Designing a nanobody against a Streptomyces arsenate reductase family protein

How does a binder hold on to a surface where acids, bases and hydrophobic groups sit side by side? A side chain that suits one neighbour may be unwelcome to the next. That is the problem posed by our site, on an arsenate reductase family protein from Streptomyces.

Here is the target: MEIWINPACSKCRSAISLLDAEGAEYTVRRYLEDVPGEDEIRDVLDRLGLEPWDITRTGEAEAKELGIEEWARDAGSRDRWIKALSEHPKLIQRPIITADDGTALVGRTEEAVREAMSRQPAGSAPGASSTAV

And here is our starting nanobody: QVQLQESGGGLVQAGGSLRLSCAAAGRTSRLFGMGWFRQAPGKEREFVGTMDWIFGGIYYADSVKGRFIISRDNAKNTVYLQMNSLKPEDTAVYYCAASTRNPNVNVEYAYWGQGTQVTVSS

The predicted pose of the binder on its target:
Amino acid sequence: MEIWINPACSKCRSAISLLDAEGAEYTVRRYLEDVPGEDEIRDVLDRLGLEPWDITRTGEAEAKELGIEEWARDAGSRDRWIKALSEHPKLIQRPIITADDGTALVGRTEEAVREAMSRQPAGSAPGASSTAV
Amino acid sequence: QVQLQESGGGLVQAGGSLRLSCAAAGRTSRLFGMGWFRQAPGKEREFVGTMDWIFGGIYYADSVKGRFIISRDNAKNTVYLQMNSLKPEDTAVYYCAASTRNPNVNVEYAYWGQGTQVTVSS
Repeated sequence: MEIWINPACSKCRSAISLLDAEGAEYTVRRYLEDVPGEDEIRDVLDRLGLEPWDITRTGEAEAKELGIEEWARDAGSRDRWIKALSEHPKLIQRPIITADDGTALVGRTEEAVREAMSRQPAGSAPGASSTAV
Repeated sequence: QVQLQESGGGLVQAGGSLRLSCAAAGRTSRLFGMGWFRQAPGKEREFVGTMDWIFGGIYYADSVKGRFIISRDNAKNTVYLQMNSLKPEDTAVYYCAASTRNPNVNVEYAYWGQGTQVTVSS
């Protein structure tokens, strides 16, 4: 399990506190220091089952400066949004949790964090997948 | 991978001060926090203090609280241990350690330095 975090974000701290309380195994990524490229954002969007506008923090000053709220939200504009997230990583909604089954969630609620912990690879015995990968 | 290197150890008289440094290199964006441990001759390694990069918390062992100060230099990926009012019982090898998990909840540290000797003479 990997969690993309901004240390300044209270939801990130709350998600980590819950993971710790439950004894979950995870790695952190401070994505503002280790910025995701466009292809990595495409990959995480596929794992989330979401579009780039679903994970864009449109209330940020950088979002207002770009006028991103007025951009079209369709297939023709998708790459524009993805490029904006890579160039302006503060716009990425956080935390993003990639679960052990390879799916992802936006972990802003206790329910979402618990759901991420419950996700296991199909047909995998508990513990066996952690030794195989 | 993360590599840790301590420096700043030496000989100091009781009541004196010393500053240790720990430089971290490699994939430091994956670190949760860094801390200090010490081991005196014939004793078990003991916790000195820790700093986390996620919650911003700093925690000290009772034996050093008020005398030792942990700080960091984000630009150089370096953590410091300022040791004041040193006592002969502070004599030990001091180790820097780094964790990929919350060090206040999980006492296991994934990366260790080689250690630096601190000797406090009476």

Residues are numbered sequentially along each chain, without an antibody scheme. Nothing here is measured: the structures are predicted, and a computational model judges each change in binding.

All three binding loops take part. CDR1 lies against the target's R29, R30 and D34 and a hydrophobic patch formed by I16, Y26 and V28. CDR2 meets target R13, I16 and R30, while CDR3 reaches target D20 and A24. We compare each candidate with the current lead, initially this starting design.

We begin with R101W, replacing a CDR3 arginine that hydrogen-bonds to the backbone of target A24. The mutation is predicted to impair binding severely, and we drop it. The tryptophan cannot be placed reliably, though its rigid ring is plausibly a poor substitute for a long, flexible hydrogen-bond donor.

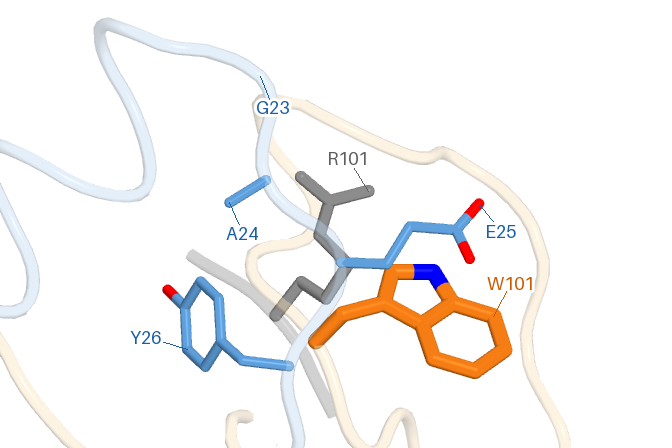
R101W is shown near target A24, E25 and Y26, with the old side chain gray, the new one orange and target residues blue. Throughout, dashed lines are the polar contacts of just the one model drawn; the description keeps to bonds found in a majority of the models.

The next candidate pairs S29Y with V105Y. In CDR1, S29 makes a backbone hydrogen bond with target R30 and rests against target D34; in CDR3, V105 touches target D20. The pair comes out far behind in the prediction, with no trustworthy binding geometry. Either tyrosine could be too bulky for its position.

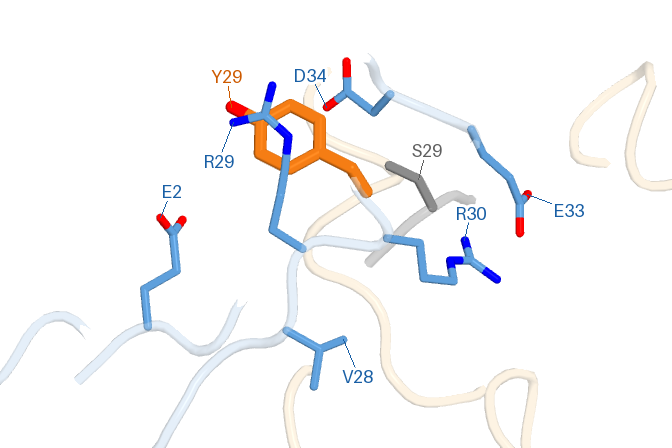
S29Y is shown with target R29, R30, E33 and D34.

Now take S29L with L31V, at two CDR1 positions that both make backbone hydrogen bonds with target R30. The modelled interaction gets much weaker, and the new contacts are uncertain. Leucine may crowd position 29, or valine, which branches close to the backbone, may disturb the loop.

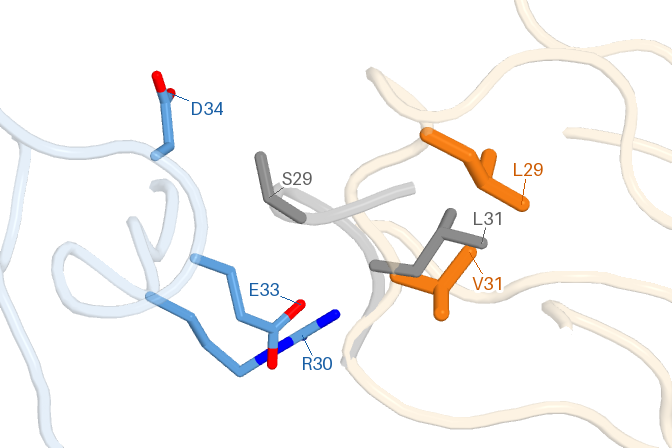
S29L and L31V are laid onto the earlier pose beside target R30, E33 and D34.

R30Y changes the binder's own R30, in CDR1. This arginine forms salt bridges with target E2 and D34, while lying against the positively charged target R29. The mutation is predicted to improve binding, and this candidate becomes the current lead. The tyrosine hydrogen-bonds to target E2 and leans on target T27 and R29. Relief from charge repulsion, together with the ring's packing, probably outweighs the lost salt bridges.

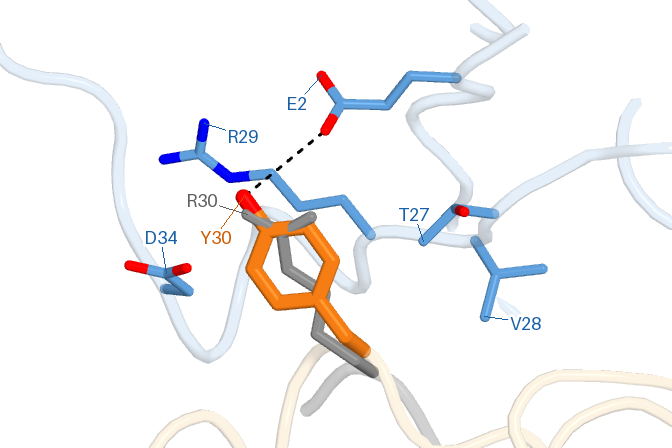
R30Y is shown among target E2, T27, R29 and D34.

From there we try Y30D with V105N, replacing that tyrosine and the valine beside target D20. Predicted binding diminishes sharply, and no dependable arrangement emerges. An aspartate might attract target R29, but it lacks the ring and would face the acidic target E2 and D34. The asparagine may contribute to the loss too.

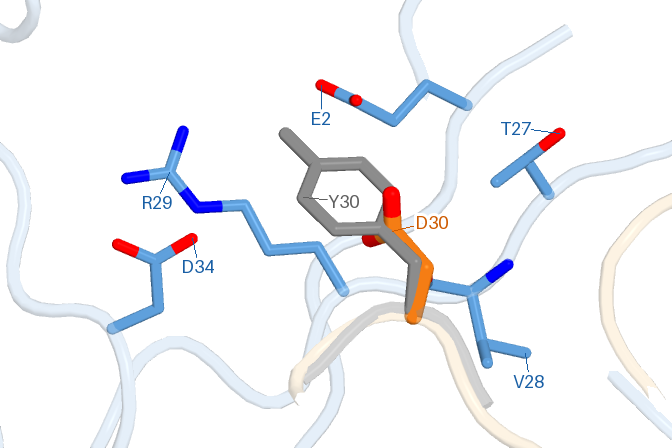
Y30D is laid onto the earlier pose near target E2, T27, R29 and D34.

F32Y adds a hydroxyl to the CDR1 phenylalanine that sits on target I16, Y26 and V28. This candidate comes out behind in the prediction, so the phenylalanine stays. The new contacts are unclear, but a hydroxyl in a hydrophobic patch may have to shed water without gaining a good partner.

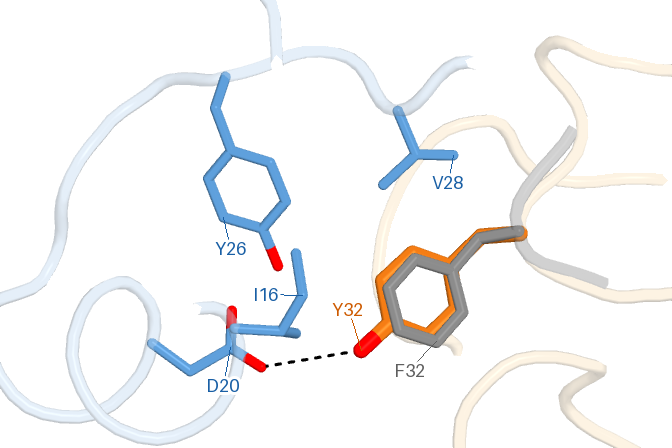
F32Y is shown with target I16, D20, Y26 and V28.

Consider Y30W together with L31T. The binder's Y30 touches target E2, T27 and R29, and its L31 has a backbone hydrogen bond with target R30. The modelled interaction gets weaker. Threonine preserves that backbone bond and tryptophan keeps the packing, but the hydrogen bond to E2 disappears. Binder R72 also gains a salt bridge with target E33 while approaching the like charge of target R30. The lost bond may matter, though we cannot separate the two mutations.

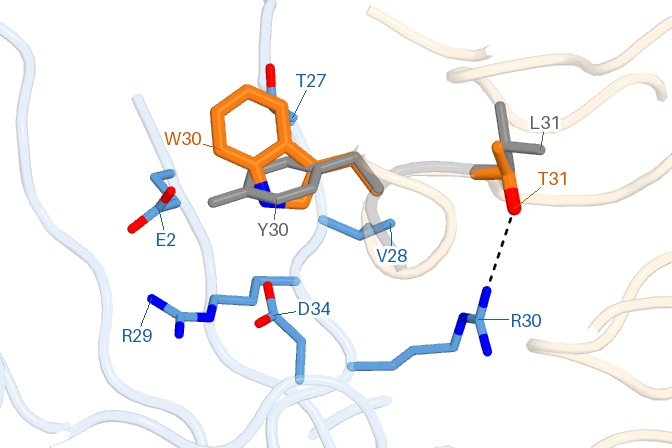
Y30W and L31T are shown with target E2, T27, R29 and R30.

With F32L, an aliphatic side chain replaces the ring on target I16, Y26 and V28. This is predicted to diminish binding greatly, and the complex cannot be modelled with confidence. Hydrophobicity alone seems insufficient here; the patch probably favors the broad, flat face of phenylalanine.

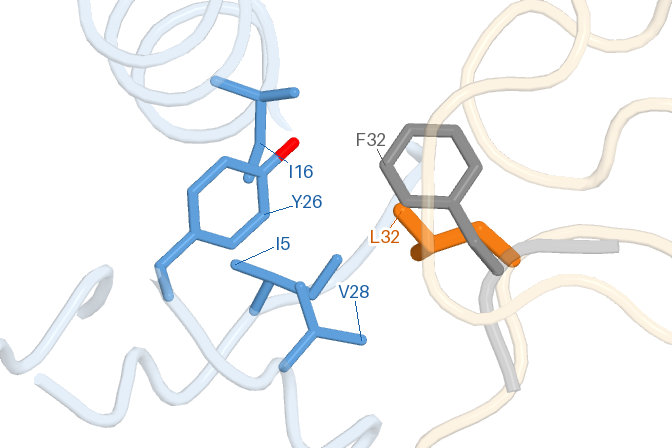
F32L is shown with target I5, I16, Y26 and V28.

Over in CDR2, F55W enlarges a ring that lies against R13 and I16 on a target helix. The prediction puts this candidate behind the current lead. Tryptophan keeps both contacts and also reaches target P7, so the contacts alone do not explain the loss. Touching more of the target need not mean fitting it better.

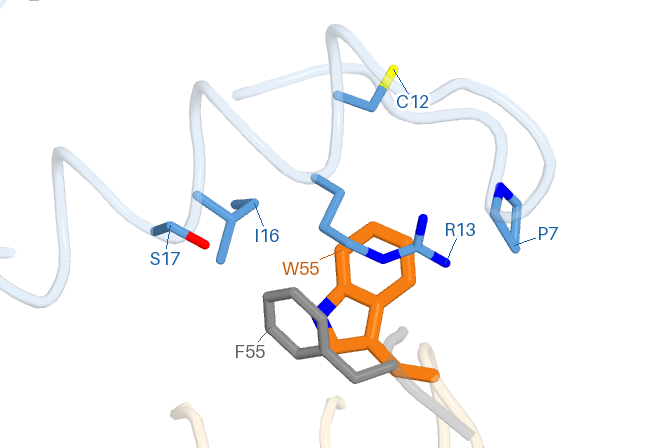
F55W is shown beside target P7, R13 and I16.

Next comes S29Y on its own. In the current lead, the serine shares a backbone-to-backbone hydrogen bond with target R30, and both touches and hydrogen-bonds to target D34. The modelled interaction becomes far weaker, with no reliable placement. Tyrosine here is thus enough to cause a large predicted loss, likely because the chains approach too closely to admit a ring.

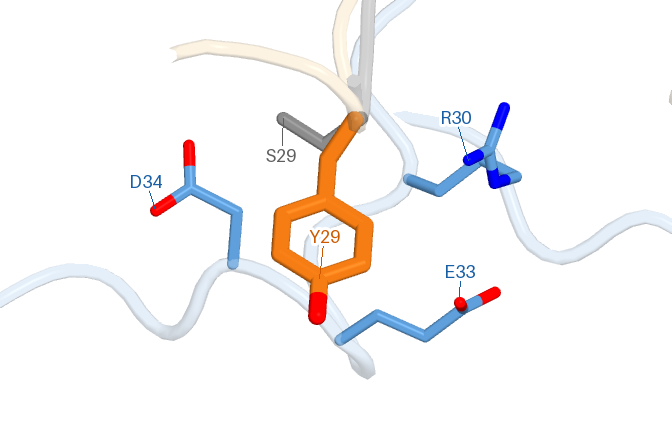
S29Y is shown beside target R30, E33 and D34.

S29A removes the hydroxyl from that same serine, next to target R30 and D34. It is predicted to boost binding, and joins R30Y in the current lead. Alanine retains the backbone bond and nestles against target R30, E33 and D34. Next door, binder Y30 gives up target E2 and T27 and now hydrogen-bonds to target R29 and D34, while binder R101 loses a salt bridge it had formed with target E25. A small methyl group may let the loop settle more snugly and free D34 for the tyrosine.

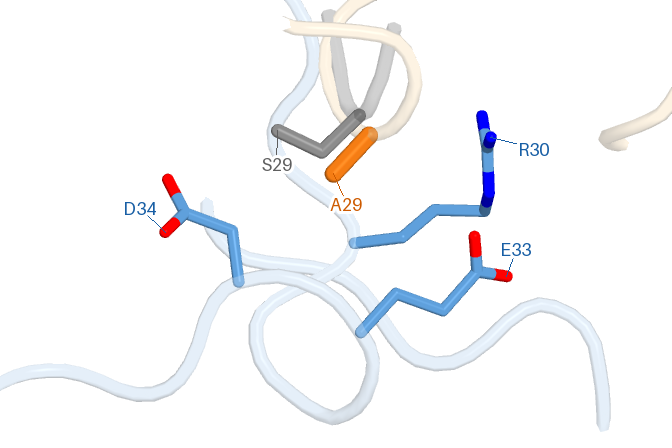
S29A is shown beside target R30, E33 and D34.

We then combine T28W and R101I. In CDR1, T28 has a backbone hydrogen bond with target R30; in CDR3, R101 now rests on target E25. This candidate falls far behind in the prediction. Tryptophan keeps the bond and touches target E33, but isoleucine finds no lasting contact. Binder Y30 loses its bond to target D34, although it regains target T27 and binder I54 reaches target V28. The added packing apparently fails to cover the losses, and either mutation could be responsible.

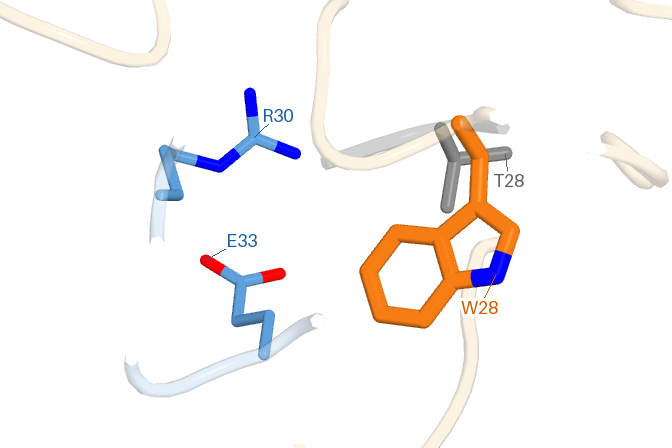
T28W is shown with target R30 and E33.

L31Q with F32Y alters adjacent CDR1 residues, one bonded through the backbone to target R30, the other seated on the hydrophobic patch. Together they are predicted to impair binding heavily, leaving the contacts unresolved. F32Y is already unfavorable alone, and glutamine may add to the trouble by making the loop more polar still.

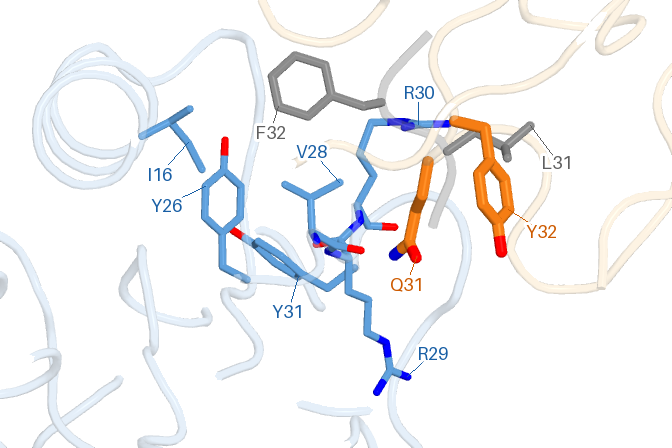
L31Q and F32Y are laid onto the earlier pose with target I16, Y26, V28 and R30.

Another pair is F32G with I54P. Binder F32 covers target I16, Y26 and V28, while I54, in CDR2, only grazes target I5, P7, R13, I16, V28 and R30. The modelled interaction weakens drastically, and no convincing complex emerges. Glycine removes the ring entirely and proline constrains the backbone, so either could undo the fit.

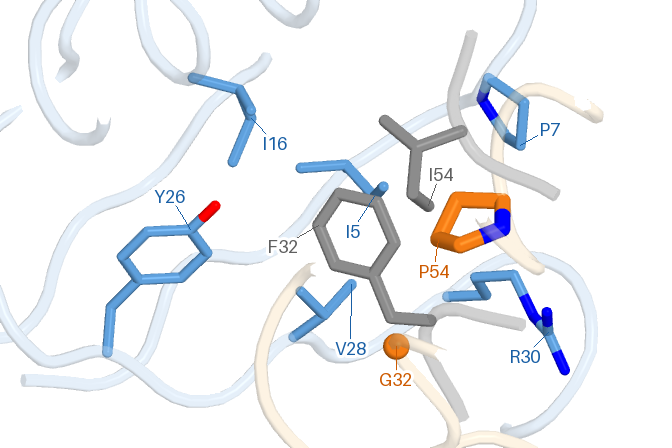
I54P and F32G are shown with target I16, Y26, V28 and R30.

Now we make M34I and T100L. In CDR1, M34 has no persistent target contact, and in CDR3, T100 just brushes target Y26. The candidate comes out ahead in the prediction, and both mutations enter the current lead. Isoleucine still makes no regular contact, leucine lightly touches target Y26 and V28, and binder R101 gains packing against Y26. The pair may support the loops or extend the hydrophobic surface, but neither can be credited alone.

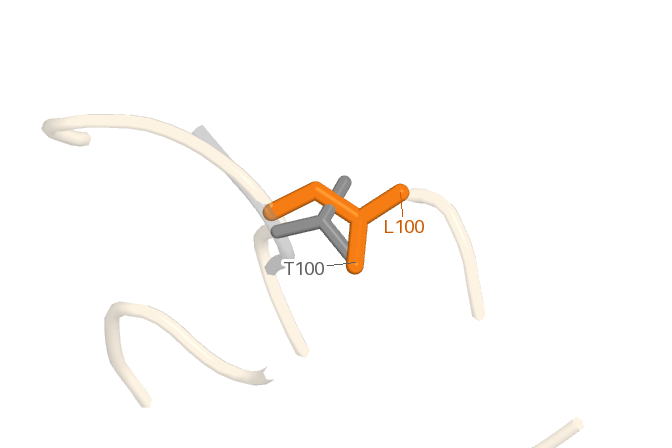
T100L is shown with no target residue near enough to draw.

On this background we revisit F32Y, with the phenylalanine still on target I16, Y26 and V28. The mutation is predicted to impair binding severely. The binder shifts, tyrosine only skims target D20, Y26 and V28, and binder I54 comes away from target R30. This again suggests that the patch accommodates a hydroxyl poorly.

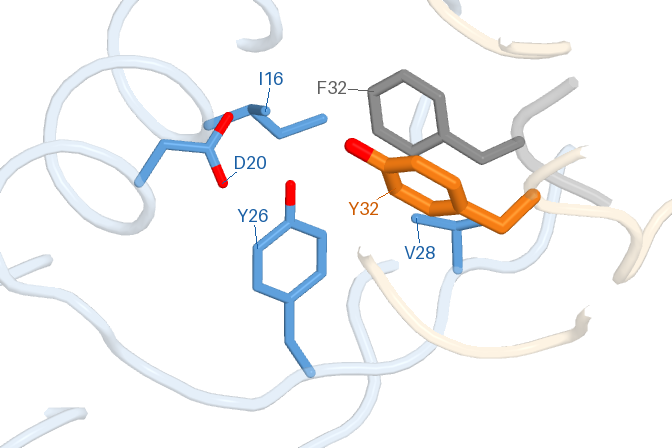
F32Y is shown among target I16, D20, Y26 and V28.

A29V with R101W changes the alanine tucked against target R30, E33 and D34, and the arginine lying on target E25 and Y26. The prediction leaves this candidate far behind, without a dependable geometry. R101W is costly alone in the starting design, so we cannot tell whether valine also crowds position 29.

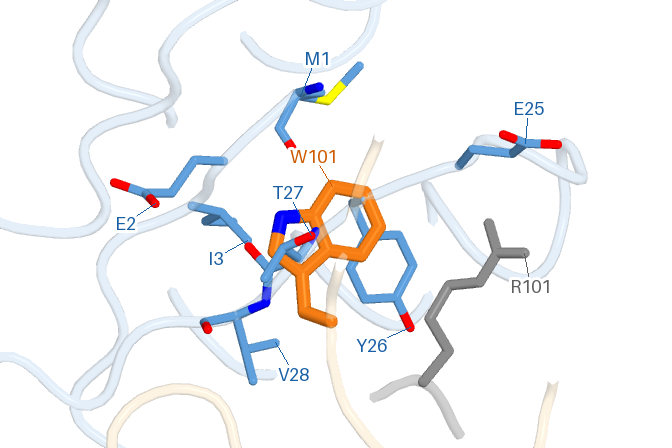
R101W is laid onto the earlier pose near target E25, Y26 and T27.

P103V replaces a CDR3 proline that has no sustained contact with the target. The modelled interaction gets much weaker, and the proline stays. Valine makes no lasting contact either, but binder R101 loses its packing on target E25. Proline may act indirectly, holding the loop in a shape that presents its neighbours.

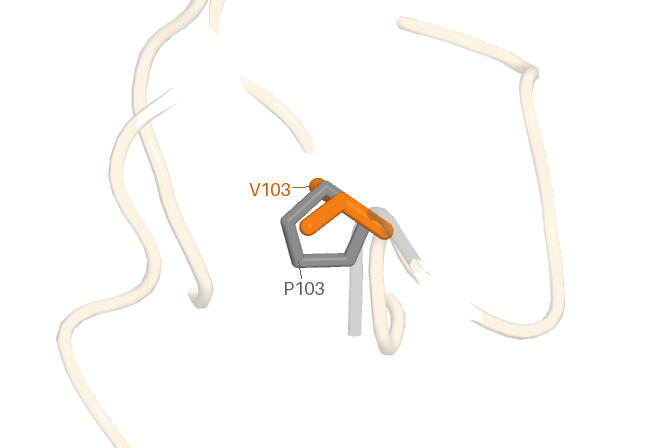
P103V is shown with no target residue near enough to draw.

The best design overall therefore carries S29A, R30Y, M34I and T100L. Its interface is confidently modelled, and it is predicted to bind far better than the starting nanobody.

Its sequence is: QVQLQESGGGLVQAGGSLRLSCAAAGRTAYLFGIGWFRQAPGKEREFVGTMDWIFGGIYYADSVKGRFIISRDNAKNTVYLQMNSLKPEDTAVYYCAASLRNPNVNVEYAYWGQGTQVTVSS

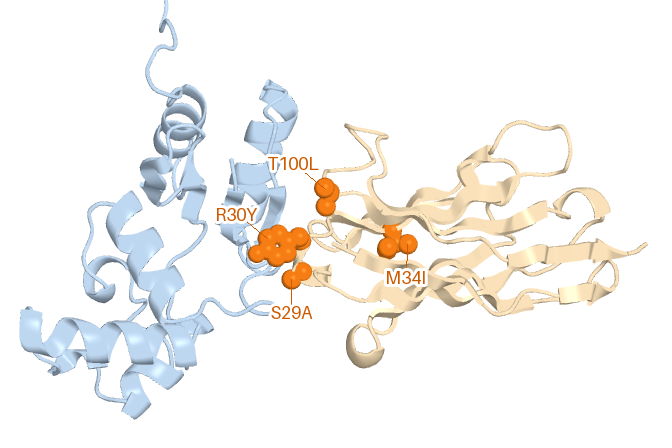
The final complex is shown with the target pale blue, the binder pale orange and side chains that differ from the start as orange spheres.

So what does this target want? The predictions favor a CDR1 that holds target R30 through backbone hydrogen bonds at binder positions 28, 29 and 31. They favor a small alanine at 29, a neutral tyrosine at 30 that can hydrogen-bond to both target R29 and D34, and phenylalanine at 32 on the hydrophobic patch. In CDR2, W53, I54 and F55 supply further packing, with phenylalanine preferred to tryptophan at 55.

In CDR3, the favored design keeps arginine at 101 against target E25 and Y26, proline at 103, and N102 and V105 beside target D20. Leucine at 100 and isoleucine at 34 are supported only as a pair. The predictions argue against bulk at binder position 29, a positive charge beside target R29, tryptophan at 101, and any loss or hydroxylation of the ring at 32.